The binder covers a largely basic surface of a bacterial RNA-binding S4 domain-containing protein, where a helix, a strand and nearby loops display arginine and lysine among aromatic and aliphatic side chains. The starting design, a four-helix minibinder of 75 residues, also reaches the target's C-terminal region.

Target sequence: MTDGAGAGKVRLDKWLWAARFFKTRALAAEAIDTGRIEVNGERAKRARLVQAGDTIRVRRPPFEHVVRVTATAEQRGSATVAATLYQETEASSKAREALADQMRAIGPSAFRDQGRPSKKERRDIERWRGRGK

Starting binder: SYLMFAMFLDRLSEISQRDPEAGLRYLYAFADQADRATLRLFWDAYHEMREDGDDDYAPEVFAAIGEVAERYRQQ

Co-folded model of the target and the binder:
Amino acid sequence: MTDGAGAGKVRLDKWLWAARFFKTRALAAEAIDTGRIEVNGERAKRARLVQAGDTIRVRRPPFEHVVRVTATAEQRGSATVAATLYQETEASSKAREALADQMRAIGPSAFRDQGRPSKKERRDIERWRGRGK
Amino acid sequence: SYLMFAMFLDRLSEISQRDPEAGLRYLYAFADQADRATLRLFWDAYHEMREDGDDDYAPEVFAAIGEVAERYRQQ
């Protein structure tokens, strides 16, 4: 496909937000500024332009994603649309799946009954809402 | 820090989708320890997410994020 013919470049912070790696562009920009994002093996600046074929490393502890850009977007669509913007490497995907499996097998309190907040928790919620800090 | 706040928002989204009541508890536990700088992060993120129409949170949890953000505006 010929999507690299001079069109389809977007700013890195916008792409990260559109791909749903960050909830806001501001959070994406901060991740870039603090060295959590690499493009083609180099630390990036937030104004860096990205295009299909670029490799991006995104650090979101405890996970890390290494992805190849397959498309760009100017807007943040649904999660399904966002997933079409990149292809995660097999190694990165397998590492995340293995970690997730370990956490599920070892995560002791994940299945505890959490149906209603306790009396203390309700009091804390009401205090927070009613008094500010 | 921005990193801790971004991680918090991601975790809150995951919890909120499974159990909004647990999401509220997690939010308020984090917010109870928030200093003014962290409240500013709540304010900035809330308003950006509201403008963009983000759908990553249960409605009651998103509303509660906005209530926490309002604390930053208060004198």
């Amino acid at each position: 496909m010929t999507d690299g013919a001079g069109a389809g470049k977007v700013r890195l912070d916008k792409w990260l937000w559109a791909a749903r790696f960050f909830k806001t562009r501001a959070l994406a920009a901060e991740a870039i500024d603090t060295g959590r994002i690499e493009v083609n093996g180099e630390r990036a600046k937030r104004a860096r332009l990205v295009q299909a074929g670029d490799t991006i490393r995104v650090r979101r502890p405890p996970f890390e994603h290494v992805v190849r850009v397959t498309a760009t977007a100017e807007q943040r669509g649904s999660a399904t649309v966002a997933a079409t913007l990149y292809q995660e490497t097999e190694a990165s995907s397998k590492a995340r799946e293995a970690l997730a499996d370990q956490m599920r097998a070892i995560g002791p309190s994940a299945f505890r009954d959490q149906g209603r907040p306790s009396k203390k928790e309700r009091r804390d919620i009401e205090r927070w809402r009613g008094r500010g800090k | 820090s921005y990193l801790m706040f971004a991680m918090f928002l991601d975790r809150l989204s995951e919890i909120s989708q499974r159990d909004p009541e647990a999401g509220l508890r997690y939010l308020y536990a984090f917010a109870d320890q928030a200093d003014r700088a962290t409240l500013r992060l709540f304010w900035d993120a809330y308003h950006e997410m509201r403008e963009d129409g983000d759908d990553d949170y249960a409605p009651e949890v998103f509303a509660a994020i906005g209530e926490v953000a309002e604390r930053y505006r208060q004198q």

All structures and binding effects described here come from computation, not measurement. Each trial mutates the current lead, which is initially the starting design.

## Trial 1: Ala6Glu and Arg18Glu

With Ala6Glu and Arg18Glu, both in helix 1, the modelled interaction gets stronger. Ala6 only grazes target Leu27, whereas Glu6 lies against target Phe22 and forms a salt bridge with target Arg36. Position 18 has no lasting contact either way, so Glu6 is the likelier contributor, though the added negative charge may also suit this basic target. Binder Leu3 loses its packing against target Arg36, as does binder Met7 against target Pro61. Both mutations are kept.

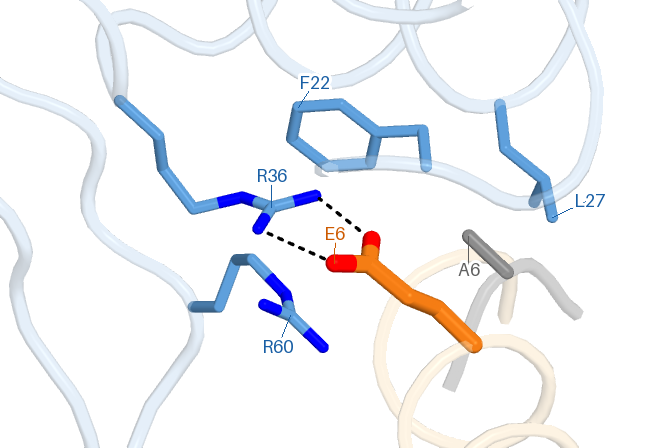
Ala6Glu, with the old side chain in gray, the new one in orange, and target Phe22, Leu27, Arg36 and Arg60 in blue. Throughout, dashed lines are the polar contacts of just the one model drawn; some don't hold up in repeat predictions, and the text doesn't count them.

## Trial 2: Leu9Phe and Glu21Gln

Leu9Phe and Glu21Gln weaken the modelled interaction and are dropped. Either side chain at position 9 rests against target Lys23, and position 21 makes no stable contact. The binder shifts, perhaps to fit the ring, but the contacts do not explain the loss.

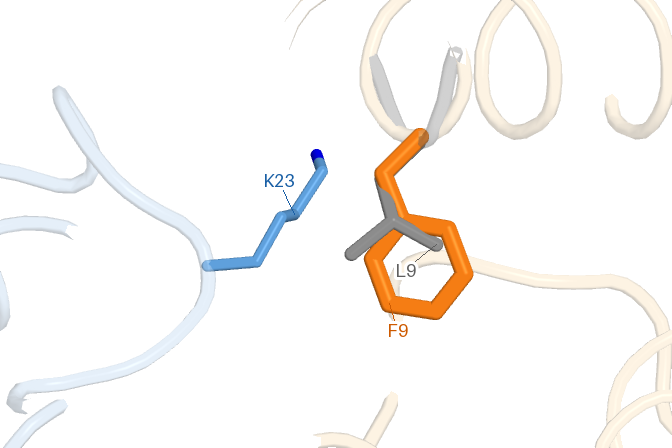
Leu9Phe beside target Lys23, with the old binder overlaid on the new pose.

## Trial 3: Met7Gln and Tyr28Arg

The modelled interaction grows stronger with Met7Gln and Tyr28Arg. Met7 only brushes target Pro61, while the Gln7 amide hydrogen-bonds to its backbone. In helix 2, position 28 trades packing against target Ile125 for contact with target Trp128 and a salt bridge to target Asp124, despite the like charge of target Lys120 nearby. Binder Leu24, Leu27 and Ala64 also gain packing in this region. Either mutation could be responsible, and both enter the current lead.

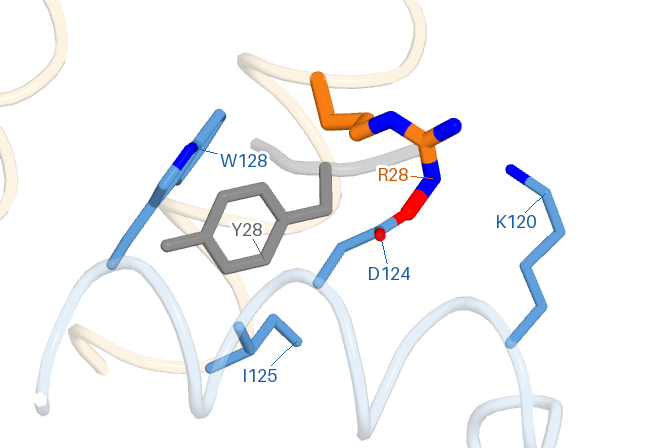
Tyr28Arg among target Lys120, Asp124, Ile125 and Trp128.

## Trial 4: Asp54Ser and Tyr57Phe

The loop mutations Asp54Ser and Tyr57Phe make the modelled interaction stronger. Asp54 has by now lost its initial salt bridge to target Arg76, which Ser54 just skims. Phe57, lacking tyrosine's hydroxyl, settles against target Lys23, which Tyr57 hardly reaches. This packing may explain the gain, although the binder also moves and helix 2 loses contacts with target Phe111, Pro117 and Ile125. Both mutations are carried forward.

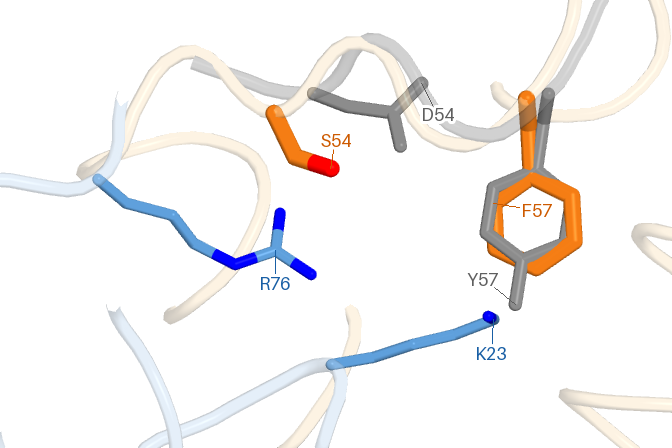
Tyr57Phe and Asp54Ser near target Lys23 and Arg76, with the old binder overlaid on the new pose.

## Trial 5: Glu6Arg and Ser13Pro

Glu6Arg with Ser13Pro leaves the modelled interaction far weaker, and the binder cannot be placed reliably. Arg6 would face target Arg36 with a like charge. Ser13 scarcely meets target Lys23, but proline there could distort helix 1. The current lead stands.

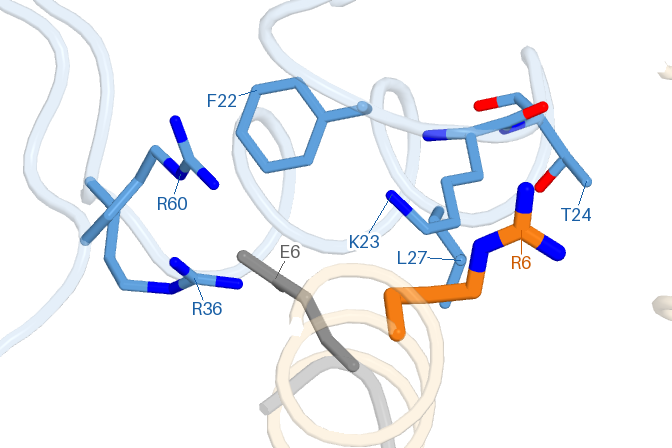
Glu6Arg, overlaid on the earlier pose, near target Phe22, Arg36 and Arg60.

## Trial 6: Ser1Asp and Phe57Leu

After Ser1Asp and Phe57Leu, the modelled interaction is much weaker, so neither is kept. Position 1 stays free, while Leu57 loses the packing against target Lys23, suggesting that a broad ring fits the lysine's hydrocarbon stem better. As the binder moves, its Asp56 gains a salt bridge to that lysine, but its Asp52 loses a hydrogen bond to target Trp17.

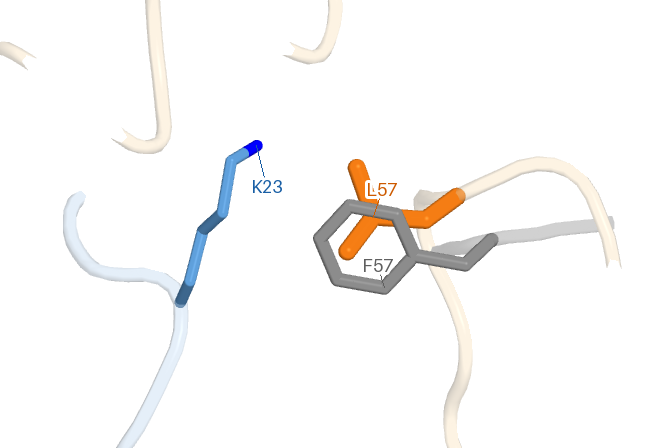
Phe57Leu beside target Lys23.

## Trial 7: Phe5Tyr and Glu48Arg

Phe5Tyr and Glu48Arg sharply weaken the modelled interaction and are discarded. No dependable pose emerges. In the current lead, Glu48 of helix 3 lies against target Thr24 and Arg25 and hydrogen-bonds to the latter's backbone. Arginine would probably lose that bond and add repulsion. Phe5 only grazes target Leu27, making it the less obvious suspect.

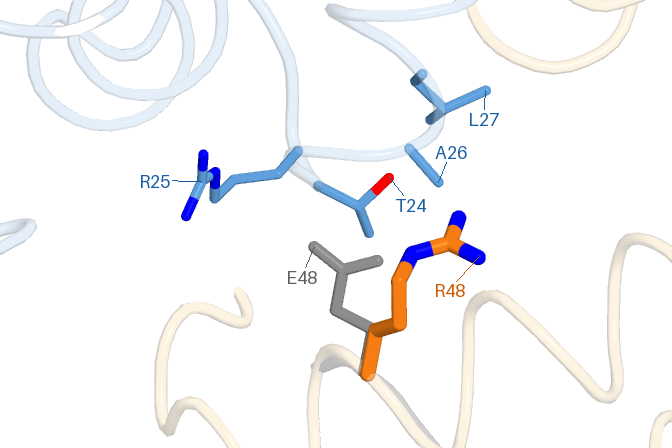
Glu48Arg, overlaid on the earlier pose, near target Thr24, Arg25, Ala26 and Leu27.

## Trial 8: Glu6Ala and Asp56Pro

The modelled interaction becomes far weaker with Glu6Ala and Asp56Pro, and the lead is unchanged. The variant's placement is uncertain, but it lacks the carboxylates that link position 6 to target Arg36 and position 56 to target Arg20 and Arg76. Proline may also reshape the loop.

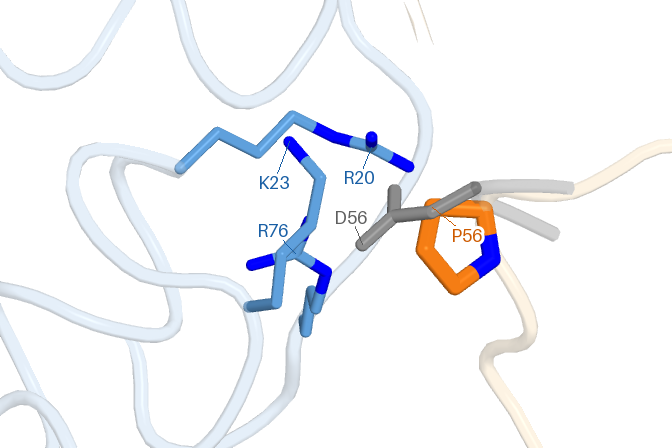
Asp56Pro near target Arg20, Lys23 and Arg76.

## Trial 9: Asp10Pro and Ser13Asn

Combining Asp10Pro with Ser13Asn greatly weakens the modelled interaction, leaving no trustworthy pose. Asp10 forms salt bridges with target Lys23 and Arg60. Proline removes that charge and may bend helix 1, which probably matters more than the change at peripheral Ser13. Neither is retained.

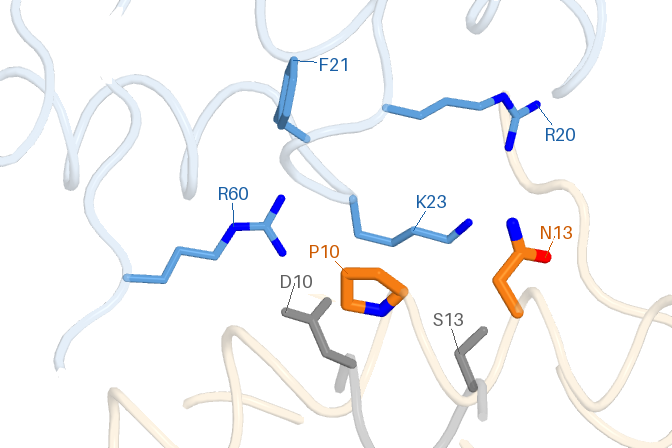
Asp10Pro and Ser13Asn near target Arg20, Phe21, Lys23 and Arg60.

## Trial 10: Phe5Leu and Ala45Arg

Phe5Leu and Ala45Arg give a much weaker modelled interaction and are set aside. Phe5 and Ala45 lightly touch target Leu27 and Thr24, respectively. A long, positive side chain at position 45 may crowd this basic surface, but without a reliable pose that remains conjecture.

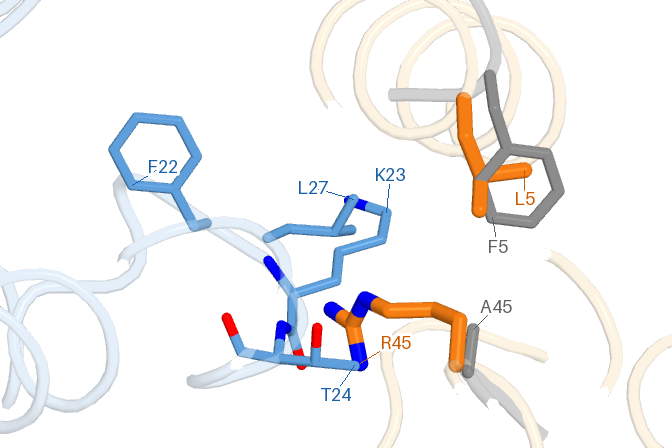
Ala45Arg and Phe5Leu, overlaid on the earlier pose, near target Phe22, Lys23, Thr24 and Leu27.

## Trial 11: Glu48Met and Asp55Gln

With Glu48Met and Asp55Gln, the modelled interaction gets weaker. In a shifted pose, Met48 rests on target Thr24 and Ala26 but lacks the backbone hydrogen bond, and Gln55 loses the salt bridge to target Arg20. Packing apparently cannot replace these polar contacts, and the lead stays.

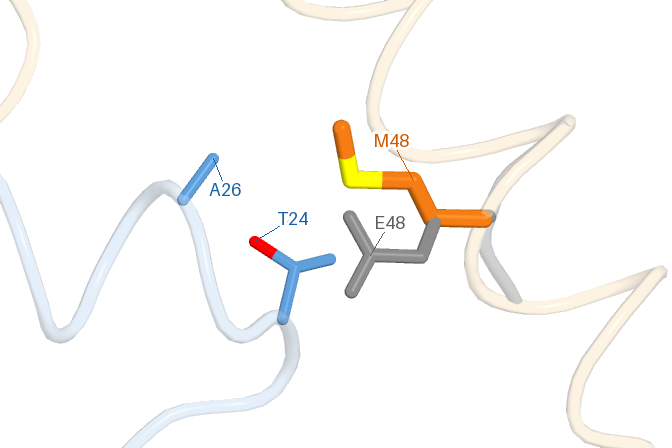
Glu48Met near target Thr24 and Ala26, with the old binder overlaid on the new pose.

## Trial 12: Glu48Ile and Asp55Pro

Glu48Ile and Asp55Pro make the modelled interaction far weaker and are not adopted. The same acids disappear as in trial 11, but now no clear pose remains. Branched isoleucine may fit poorly by target Thr24, or proline may strain the binder's loop.

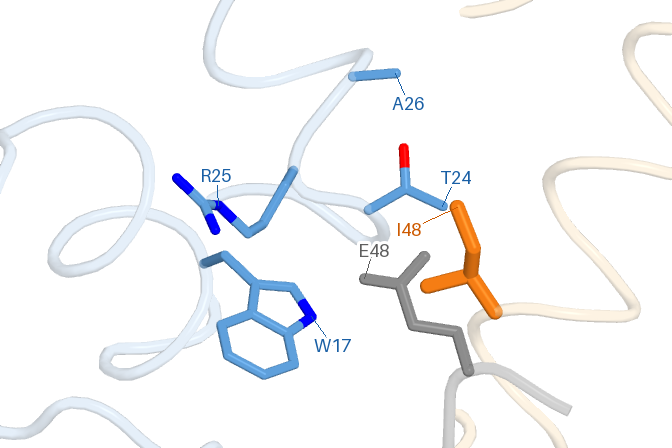
Glu48Ile near target Trp17, Thr24, Arg25 and Ala26.

## Trial 13: Glu6Tyr and Leu9Glu

A much weaker modelled interaction follows Glu6Tyr and Leu9Glu, with the binder's position unresolved. Tyr6 cannot form the salt bridge to target Arg36. Glu9 might pair with target Lys23, but gives up leucine's nonpolar packing. Moving the acid along the helix does not appear to compensate, and both are dropped.

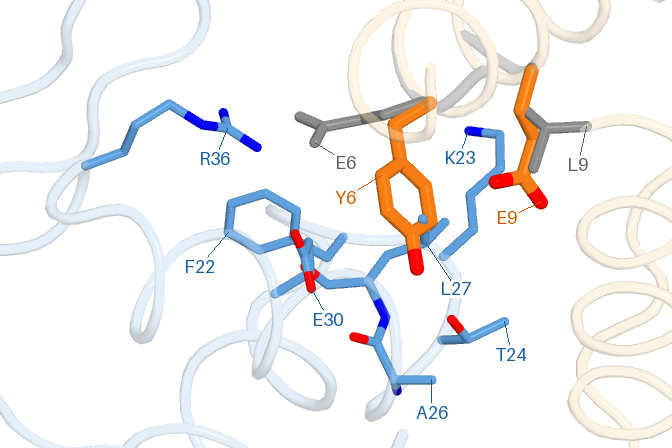
Glu6Tyr and Leu9Glu, overlaid on the earlier pose, near target Phe22, Lys23 and Arg36.

## Trial 14: Phe5Val and Gln33Arg

Phe5Val and Gln33Arg leave the modelled interaction essentially unchanged, so the current lead remains. Val5 loses a marginal contact with target Leu27, and position 33 has no steady partner. The binder shifts, gaining packing on target Leu27, Lys23 and Phe111 through other residues while losing some on target Pro61 and Arg25. These changes may cancel.

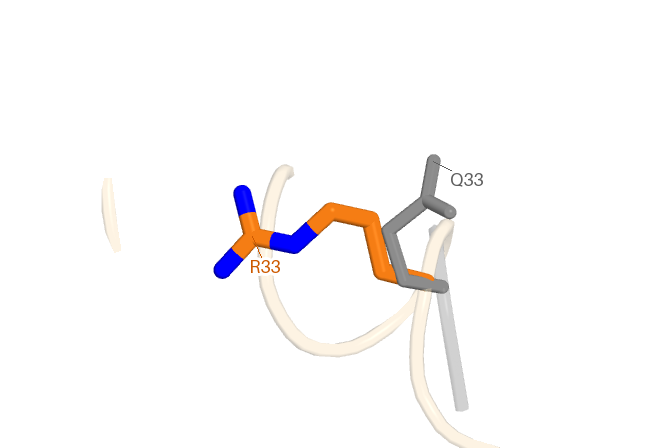
Gln33Arg, with the old binder overlaid on the new pose and no target residue near enough to draw.

## Trial 15: Ser1Asp and Leu3Asn

The modelled interaction weakens with Ser1Asp and Leu3Asn, and neither is kept. Asp1 finds no partner. Position 3 exchanges packing on target Pro61 for contact and a hydrogen bond with target Arg36, and the displaced binder's Asp56 pairs with target Lys23. The lost nonpolar contact may outweigh these additions.

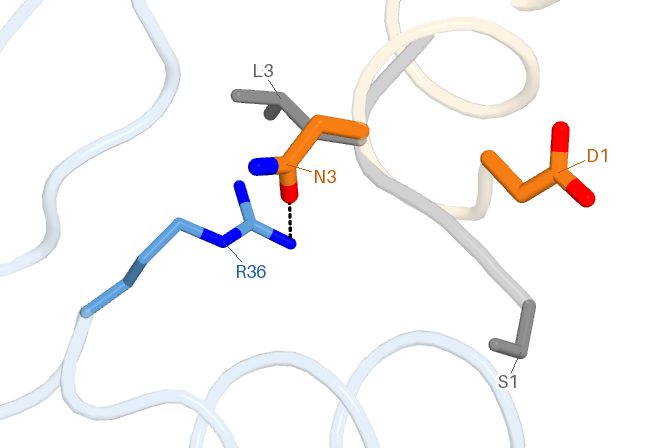
Leu3Asn and Ser1Asp with target Arg36, the old binder overlaid on the new pose.

## Trial 16: Glu6Ser and Glu48Leu

Under Glu6Ser and Glu48Leu, the modelled interaction gets far weaker and no convincing pose is found. The likely cause is the joint loss of the salt bridge to target Arg36 and the backbone bond to target Arg25. The lead keeps both glutamates.

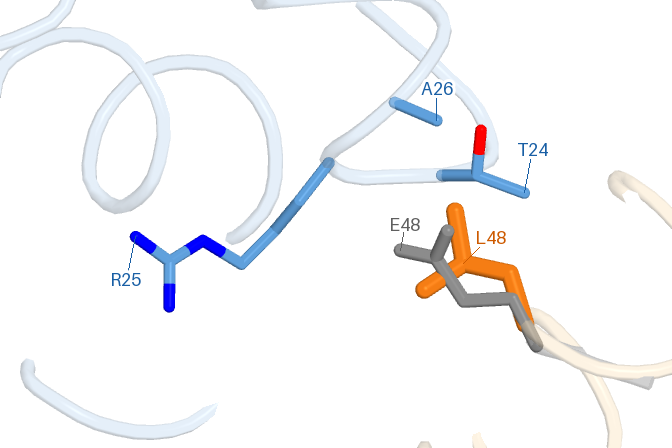
Glu48Leu, overlaid on the earlier pose, near target Thr24, Arg25 and Ala26.

## Trial 17: Ser1Val and Asp10Asn

Ser1Val and Asp10Asn produce a weaker modelled interaction and are discarded. Position 1 remains unengaged, while the binder shifts and Asn10 only brushes target Lys23 and Arg60. Because asparagine resembles aspartate in size, the missing charge is the likely explanation.

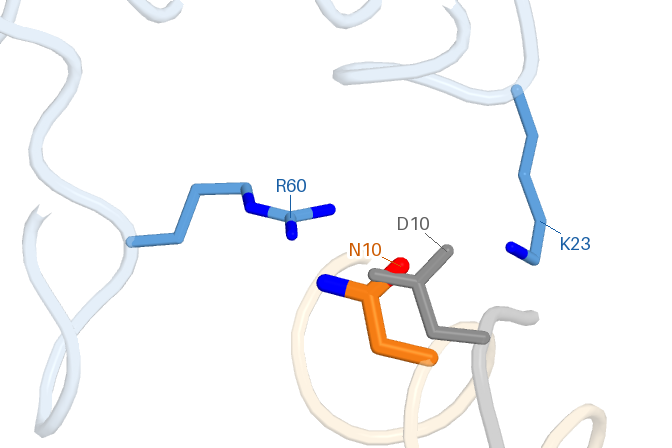
Asp10Asn beside target Lys23 and Arg60.

## Trial 18: Ala45Met and Glu48Asp

With Ala45Met and Glu48Asp, the modelled interaction is weaker, and the lead holds. Met45 adds packing on target Thr24 and Leu27. Asp48 still meets that threonine but loses the backbone bond to target Arg25, plausibly because it is too short. The binder also moves, bringing its Tyr2 against target Leu27 and breaking the hydrogen bond from its Asp52 to target Trp17.

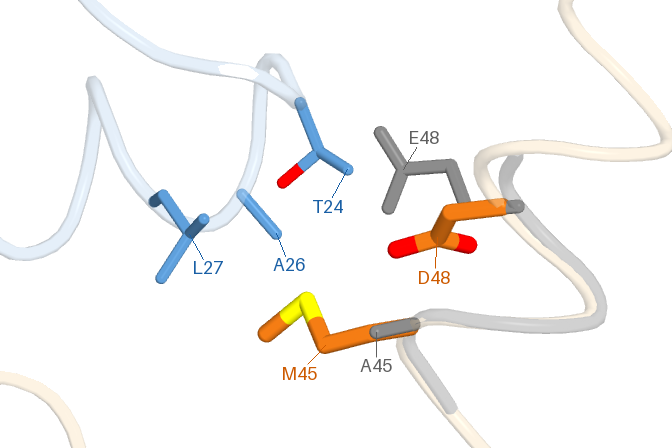
Glu48Asp and Ala45Met near target Thr24, Ala26 and Leu27, with the old binder overlaid on the new pose.

## What the target wants from a binder

The best design is the lead from trial 4, carrying Ala6Glu, Met7Gln, Arg18Glu, Tyr28Arg, Asp54Ser and Tyr57Phe. Its modelled interaction is far stronger than the starting design's, and its interface is predicted with confidence.

Final binder: SYLMFEQFLDRLSEISQEDPEAGLRYLRAFADQADRATLRLFWDAYHEMREDGSDDFAPEVFAAIGEVAERYRQQ

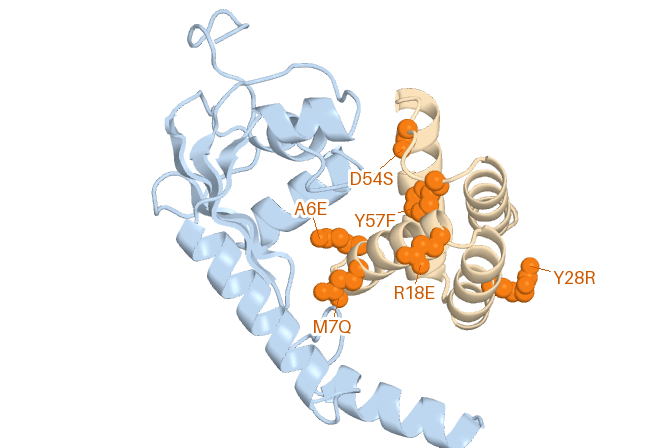
The final complex, with the target in pale blue, the binder in pale orange, and side chains that differ from the start as orange spheres.

The predictions favor acids placed against the target's basic residues: Glu6 for target Arg36, Asp10 for target Lys23 and Arg60, Asp55 for target Arg20, and Asp56 for target Arg20 and Arg76. They also favor hydrogen-bonding side chains of suitable reach, with Glu48 meeting the backbone of target Arg25, Gln7 that of target Pro61, and Asp52 bonding to target Trp17. Nonpolar packing completes the site, with Leu3 on target Pro61, and Leu9 and Phe57 on target Lys23. Contacts with the target's C-terminal region, including those of binder Arg28, are absent from the final interface.

Because the mutations come in pairs, these individual roles are inferences. Taken together, the predictions argue against removing or reversing these interface charges, shortening Glu48, replacing the Phe57 ring with leucine, or putting proline into helix 1 or the acidic loop.